A nanobody against a DUF4116 domain, swap by swap

The starting design is a 124-residue nanobody that rests its three CDR loops and part of its framework against a mostly helical surface. Its target is a DUF4116 domain-containing protein from Mycoplasmopsis cynos, possibly just one domain of it.

Target: MLKIIKNLCLRRVKRNGSALQYVSEELRKDKAFMLEAVKRNGSALQYVSEELRGDRKFVLEAVKQNGEALWDASEELRKEFGKNRDIMLEASEAEW

Starting design: QVKLEESGGGLVQAGGSLRLSCAASERNLNALEMAWFRQAPGAEREFVAVIIVEFDNTYYADSVKGRFTISRDNAKVTVYLQMNNLKREDTAVYFCAVKARVYNGGTSYIKSYWGQGTQVTVSS

Predicted starting complex, target first:
């Protein structure tokens, strides 16, 4: 059941990241699920749990998977990553 | 609705300079990044330079670093590319691009806008 729900959500999210606004808190905490969602649509980062949004390692991985995720990261992390030349070049080249 | 219009391309001798400009039709576009890309005949489109609006940081492809400078106008969505010491390898169609946040009710998303391109030809 949960696996089927995950797959159905992931198929929709590429075109419409707001499909994630209705997913359970358990899914919003699921690192693997949310990374796959971000890979498909960078705006998905705005729907992760507060815990994952503050998890620097998780957010860095999300930005590496889809550079557009950067713009839904916290201001503190945007400032940090925005000063890192390698992160910004990778993010800027990946998702235009 | 939103259009990006490039200008400033043309024919120039190697070693010369050109200044490209790109203006968005909408002044209130919430721009996050403004960038230049280029595509030579038979090649894939490649990144040239980007400016990050929030922090005004700039980043360049290695092939143009030190020769090209990206800048923007604070008052409107306009981006520039100053190209100095041009080489034959710089011959390409140059595209400006803008990533902007677009709001839709209680959510937002990021949309990429592309110009139609302007030809730069560097002769020997």
């Amino acid at each position: 059941m949960l696996k089927i729900i995950k797959n159905l959500c992931l198929r929709r999210v590429k075109r419409n990241g707001s499909a994630l606004q209705y997913v359970s808190e358990e899914l919003r905490k699921d690192k693997a699920f949310m990374l796959e969602a971000v890979k498909r649509n960078g705006s998905a980062l705005q729907y992760v749990s507060e815990e994952l949004r503050g998890d620097r390692k998780f957010v860095l991985e999300a930005v590496k998977q889809n550079g557009e995720a950067l713009w839904d990261a916290s201001e503190e992390l945007r400032k940090e990553f925005g000063k890192n030349r390698d992160i910004m070049l990778e993010a800027s080249e990946a998702e235009w | 609705q939103v259009k990006l219009e490039e200008s400033g391309g043309g024919l120039v001798q190697a070693g010369g300079s050109l200044r490209l400009s790109c203006a968005a039709s909408e002044r209130n576009l919430n721009a996050l990044e403004m960038a230049w890309f280029r595509q030579a005949p038979g090649a894939e489109r490649e990144f040239v330079a980007v400016i990050i609006v929030e922090f005004d940081n700039t980043y360049y492809a290695d092939s143009v670093k030190g020769r090209f400078t990206i800048s923007r106008d604070n008052a409107k969505v306009t981006v520039y590319l100053q190209m100095n010491n041009l080489k034959r390898e710089d011959t390409a169609v140059y595209f400006c691009a803008v990533k902007a946040r677009v709001y839709n009710g209680g959510t937002s998303y990021i949309k990429s806008y592309w110009g139609q391109g302007t030809q730069v030809t560097v002769s020997s």

Numbering is sequential along each chain. All structures here are computed, and every verdict on binding is a prediction drawn from a modeled interface, with nothing measured.

Binder L32, E33, I52 and I110 surround target W71, while binder E33, A35, F37, A97, K99 and W114 gather around target W96. Binder E54, K99 and R101 form salt bridges with target R78, E68 and D72, respectively. Swaps are always in the binder, and each trial is compared with the working design, the best so far.

Q: What does R101→Y do in CDR3?

A: It ranks lower. Arginine hydrogen-bonds to the backbone of target W71 and pairs with target D72. Tyrosine lacks the charge that probably suits this acidic spot, and the variant has no reliable predicted placement.

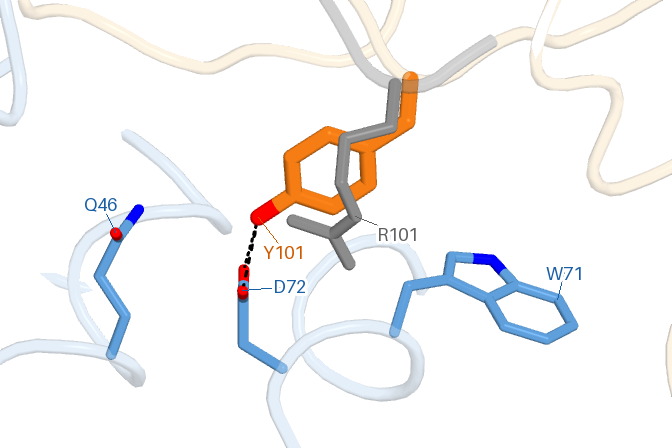
R101→Y near target Q46, W71 and D72, with the old side chain gray, the new one orange and target residues blue. Each close-up shows one of several predicted models, with close polar atoms joined by dashes; a bond that most other predictions lack is treated as absent in the text.

Q: How does A97→V/K99→Y in CDR3 fare?

A: The pair ranks far lower. Both original residues touch target W96, and the lysine also bonds to target E68 and the backbone of E95. No dependable pose emerges. Lost charge or added bulk could be responsible.

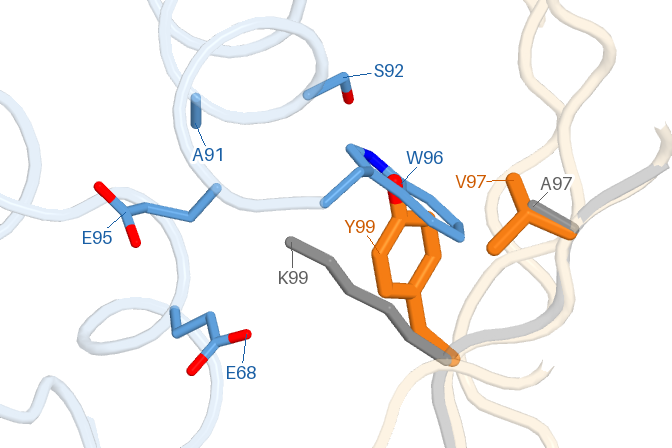
A97→V/K99→Y overlaid on the earlier pose, near target E68, E95 and W96.

Q: What about E33→P/V50→F, in CDR1 and CDR2?

A: This ranks higher and becomes the working design. Proline gives up glutamate's hydrogen bonds to target W71 and S92 but still lies against W71 and W96. Valine only grazes target S92, whereas phenylalanine reaches M88, A91 and S92. This largely nonpolar patch seems to welcome greasy side chains, though the credit cannot be divided between the two swaps.

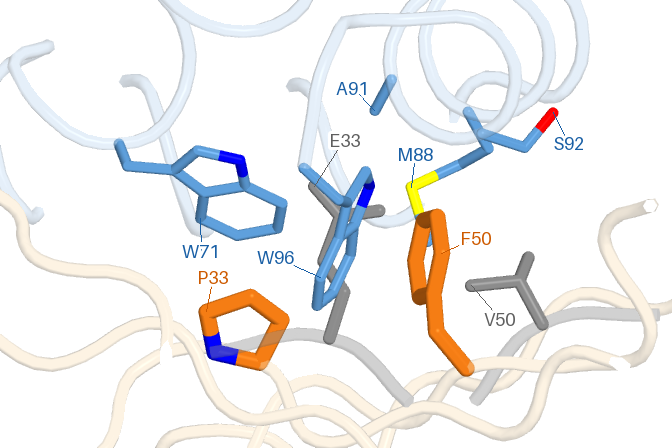
E33→P/V50→F among target W71, M88, A91, S92 and W96.

Q: Where does N57→Q/K99→G, in CDR2 and CDR3, land?

A: It ranks far lower, with an uncertain pose. Asparagine hydrogen-bonds to the backbone of target G82, and the longer glutamine may overshoot. Glycine removes both the charge that meets target E68 and the chain lying along W71 and W96. Either swap could matter.

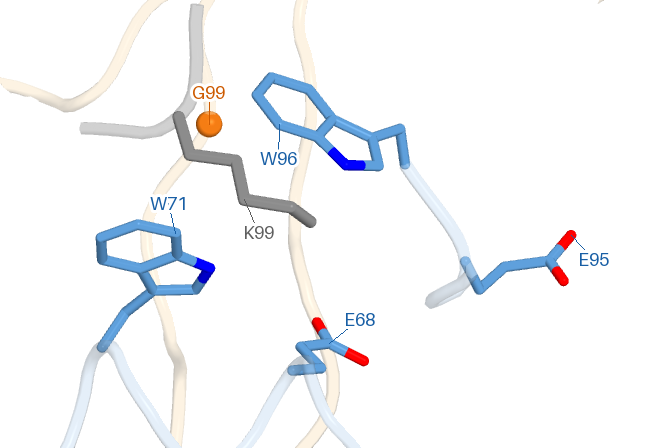
K99→G overlaid on the earlier pose, near target E68, W71, E95 and W96.

Q: How does I52→K/N57→R in CDR2 compare?

A: It ranks far lower and cannot be placed reliably. Isoleucine sits against target W71 and M88, where a charge is probably costly to bury. Arginine replaces the asparagine at target G82, possibly clashing electrostatically with the neighboring K83.

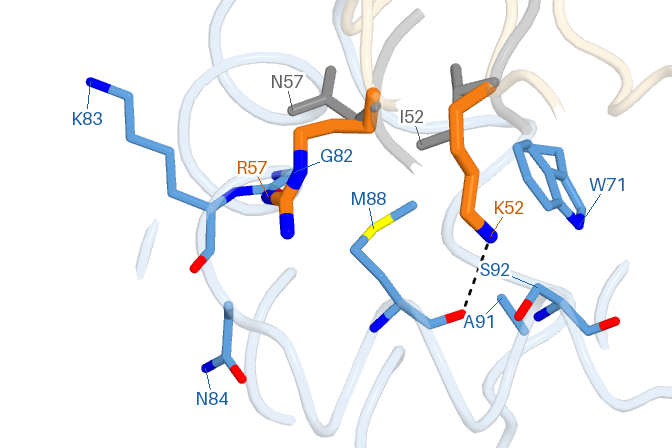
I52→K/N57→R near target W71, G82, K83 and M88.

Q: What follows from I110→T/S112→T in CDR3?

A: The variant ranks far lower, and its pose is unresolved. Isoleucine only brushes target W71 and D72, and serine only brushes W96. Such light contacts do not explain so large a drop.

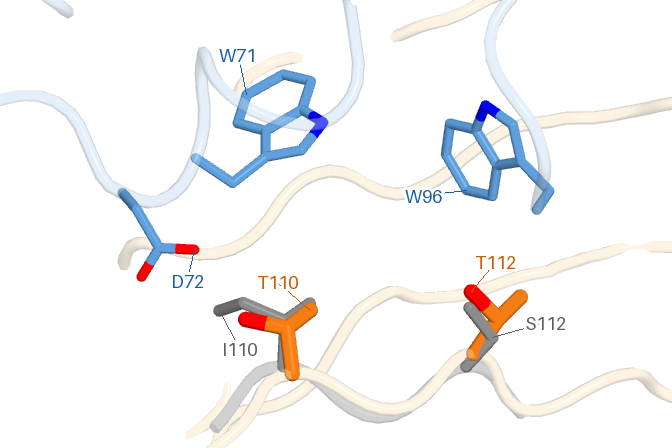
I110→T/S112→T overlaid on the earlier pose, near target W71, D72 and W96.

Q: And F50→Y/I110→P, in CDR2 and CDR3?

A: Together they rank far lower, leaving no trustworthy pose. Tyrosine may push a hydroxyl into the snug site at target M88, A91 and S92. Proline replaces a lightly touching isoleucine and could distort the loop. The two effects cannot be separated.

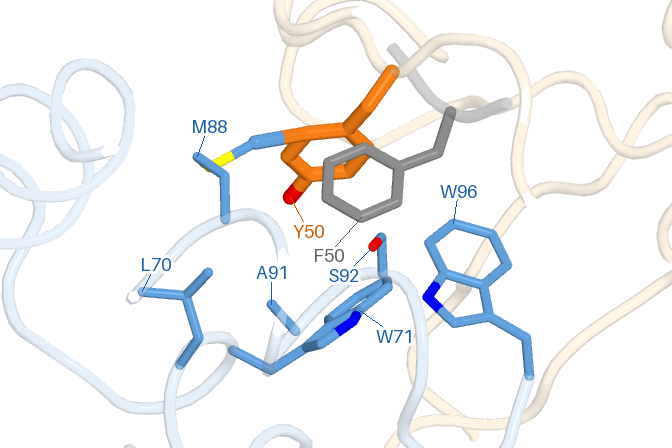
F50→Y beside target L70, W71, M88, A91, S92 and W96.

Q: What does S112→V do in CDR3?

A: It ranks higher and is carried forward. Where serine hardly reaches target W96, valine settles against it, although binder K99 loses contact with target W71. A small hydrophobic group plausibly covers the tryptophan ring better. Threonine has a similar shape but is polar, and its earlier trial also changes binder I110.

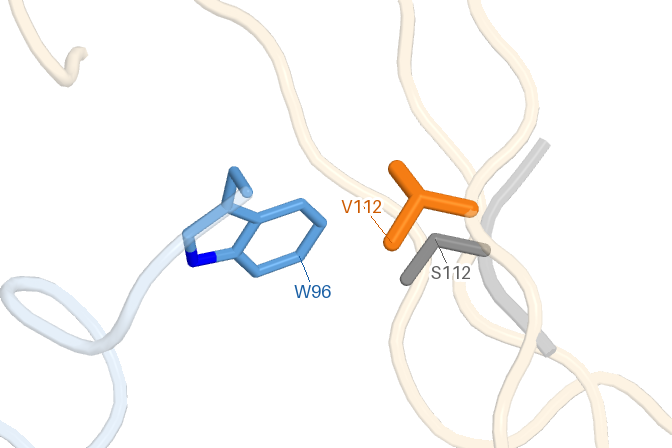
S112→V beside target W96.

Q: How does L32→V/Y59→D, in CDR1 and CDR2, turn out?

A: It ranks far lower, without a settled pose. Leucine touches target W71, and tyrosine covers target M88, L89 and S92. Both replacements are shorter, and aspartate brings a charge, so nonpolar surface may be left poorly covered.

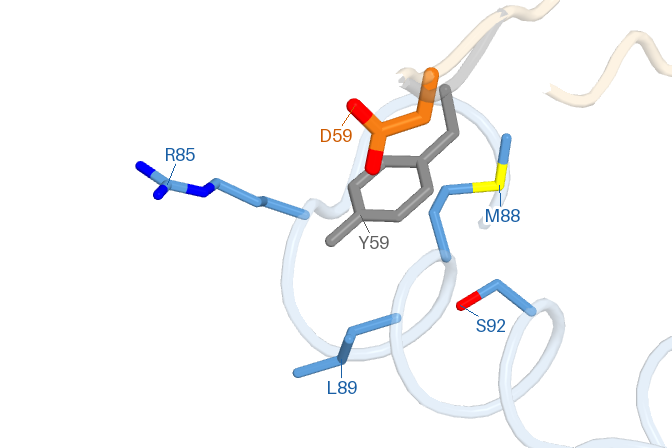
Y59→D overlaid on the earlier pose, near target R85, M88, L89 and S92.

Q: What happens with Y59→R in CDR2?

A: This too ranks far lower. Arginine replaces the ring lying over target M88, L89 and S92, and the predicted pose is too uncertain to show what it does there.

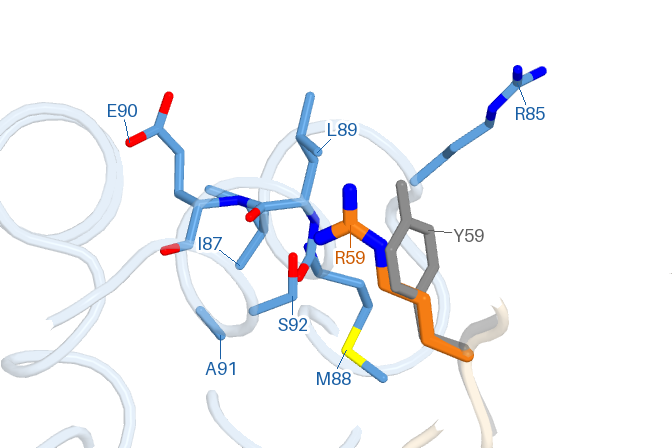
Y59→R near target R85, M88, L89 and S92.

Q: How does A31→P/Y59→R, in CDR1 and CDR2, fare?

A: The combination ranks higher and becomes the working design. Arginine keeps tyrosine's contacts with target M88 and L89 and hydrogen-bonds to S92, while binder F50 gains contact with target W71 and W96. Since Y59→R alone ranks far lower, the proline makes the difference between these two trials. Neither alanine nor proline touches the target steadily, so direct contacts do not explain this. Proline may stiffen CDR1.

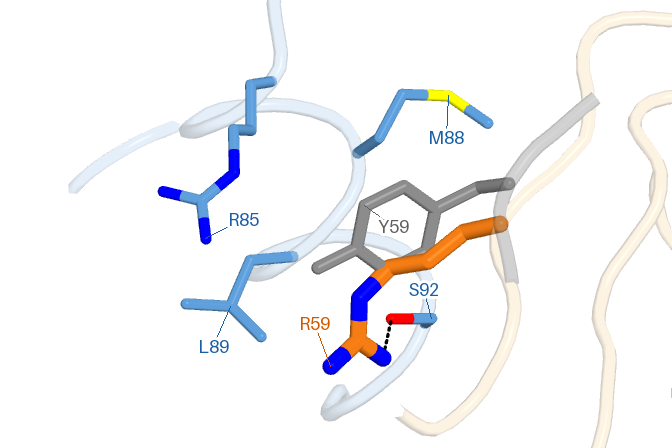
Y59→R with target R85, M88, L89 and S92.

Q: What is the effect of F55→L/S108→T, in CDR2 and CDR3?

A: The design ranks lower. Phenylalanine rests on target R78 and K79, whose long side chains offer a ring some surface, but leucine finds no lasting contact. Threonine retains a hydrogen bond to target Q46 while losing the one made through the binder backbone. Both losses may contribute.

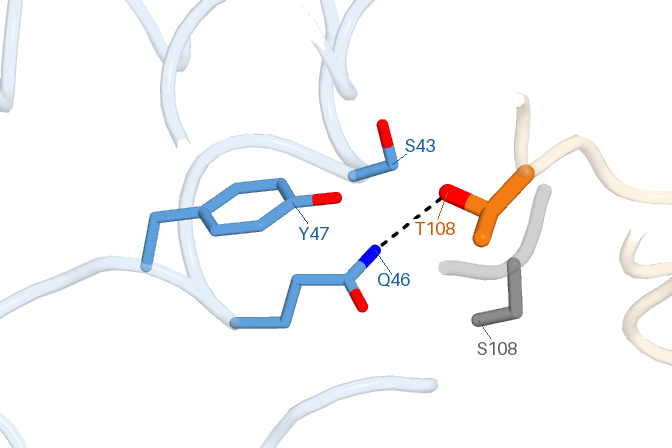
S108→T near target S43, Q46 and Y47.

Q: What comes of F55→G/N57→D in CDR2?

A: It ranks far lower. Glycine loses the contacts with target R78 and K79. Aspartate still touches target G82 but loses the hydrogen bond to its backbone and the contact with M88. The salt bridge from binder E54 to target R78 also goes, suggesting that this edge of the interface loosens.

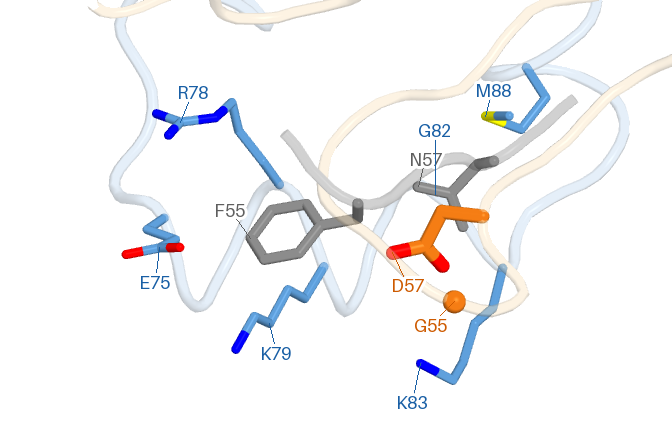
F55→G/N57→D near target R78, K79, G82 and M88.

Q: How about T58→M/T107→L, in CDR2 and CDR3?

A: The pair ranks lower. Methionine, like threonine, only skims target M88. Leucine keeps the contact with target S18 and adds Q21, so lost contacts do not explain the result. These polar neighbors may offer a greasy side chain little reward.

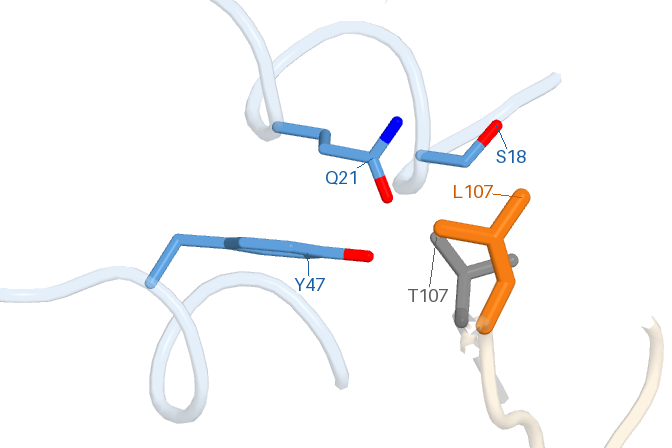
T107→L beside target S18, Q21 and Y47.

Q: What does N57→D do by itself in CDR2?

A: It ranks far lower, with no dependable placement. Asparagine touches target G82 and M88 and hydrogen-bonds to the G82 backbone. Aspartate is nearly the same shape but cannot donate a side-chain hydrogen bond, which suggests that the amide matters.

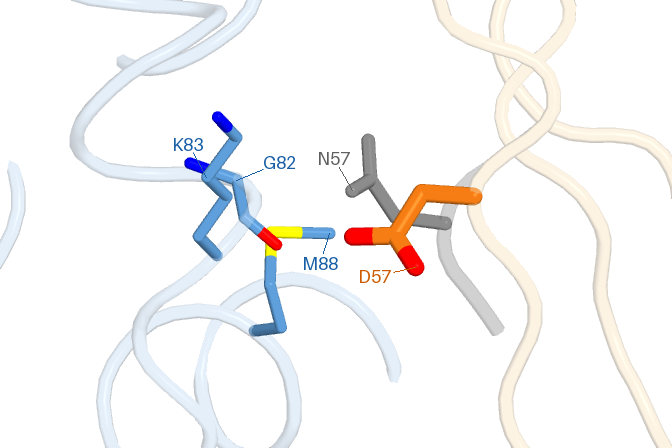
N57→D near target G82, K83 and M88.

Q: Where does T107→G/S108→H in CDR3 land?

A: It ranks higher and is kept. Glycine gives up threonine's contact with target S18 and only grazes Q46 and Y47. Histidine preserves serine's hydrogen bonds to target Q46, lies against that residue and adds a bond to D72. Meanwhile, binder R101 loses its salt bridge with target D72 and nears the like-charged R78, so that bridge appears dispensable here. Glycine may help the loop seat the histidine, but neither swap is isolated.

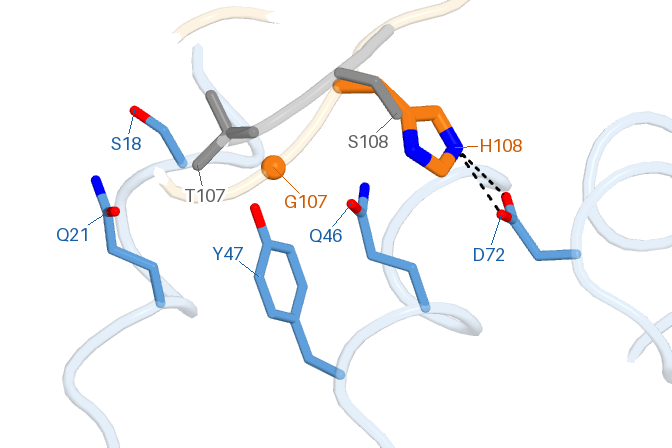
T107→G/S108→H near target S18, Q21, Q46, Y47 and D72.

The best design overall carries A31→P/E33→P/V50→F/Y59→R/T107→G/S108→H/S112→V. It ranks far higher than the start, and its interface is predicted with confidence.

Final design: QVKLEESGGGLVQAGGSLRLSCAASERNLNPLPMAWFRQAPGAEREFVAFIIVEFDNTRYADSVKGRFTISRDNAKVTVYLQMNNLKREDTAVYFCAVKARVYNGGGHYIKVYWGQGTQVTVSS

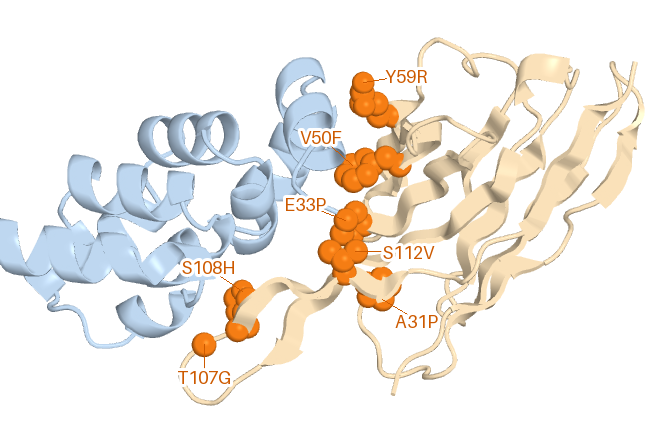
The final complex, with the target pale blue, the binder pale orange and side chains that differ from the start as orange spheres.

The predictions favor a binder that covers target W71, W96 and M88 with nonpolar side chains: L32, P33, F50, I52, I110 and V112, supported by framework F37 and W114. Around that core they favor specific partners. Binder K99 supplies a positive charge for target E68, N57 an amide for the target G82 backbone, F55 a ring for target R78 and K79, and H108 hydrogen bonds for target Q46 and D72. Binder R59 suits target M88, L89 and S92, but is favored only alongside binder P31.

The swaps that the predictions most clearly disfavor are N57→D, R101→Y and Y59→R without that proline. Paired swaps also caution against adding polar groups to the core, removing binder K99 or shrinking binder F55, though they leave each swap's share uncertain.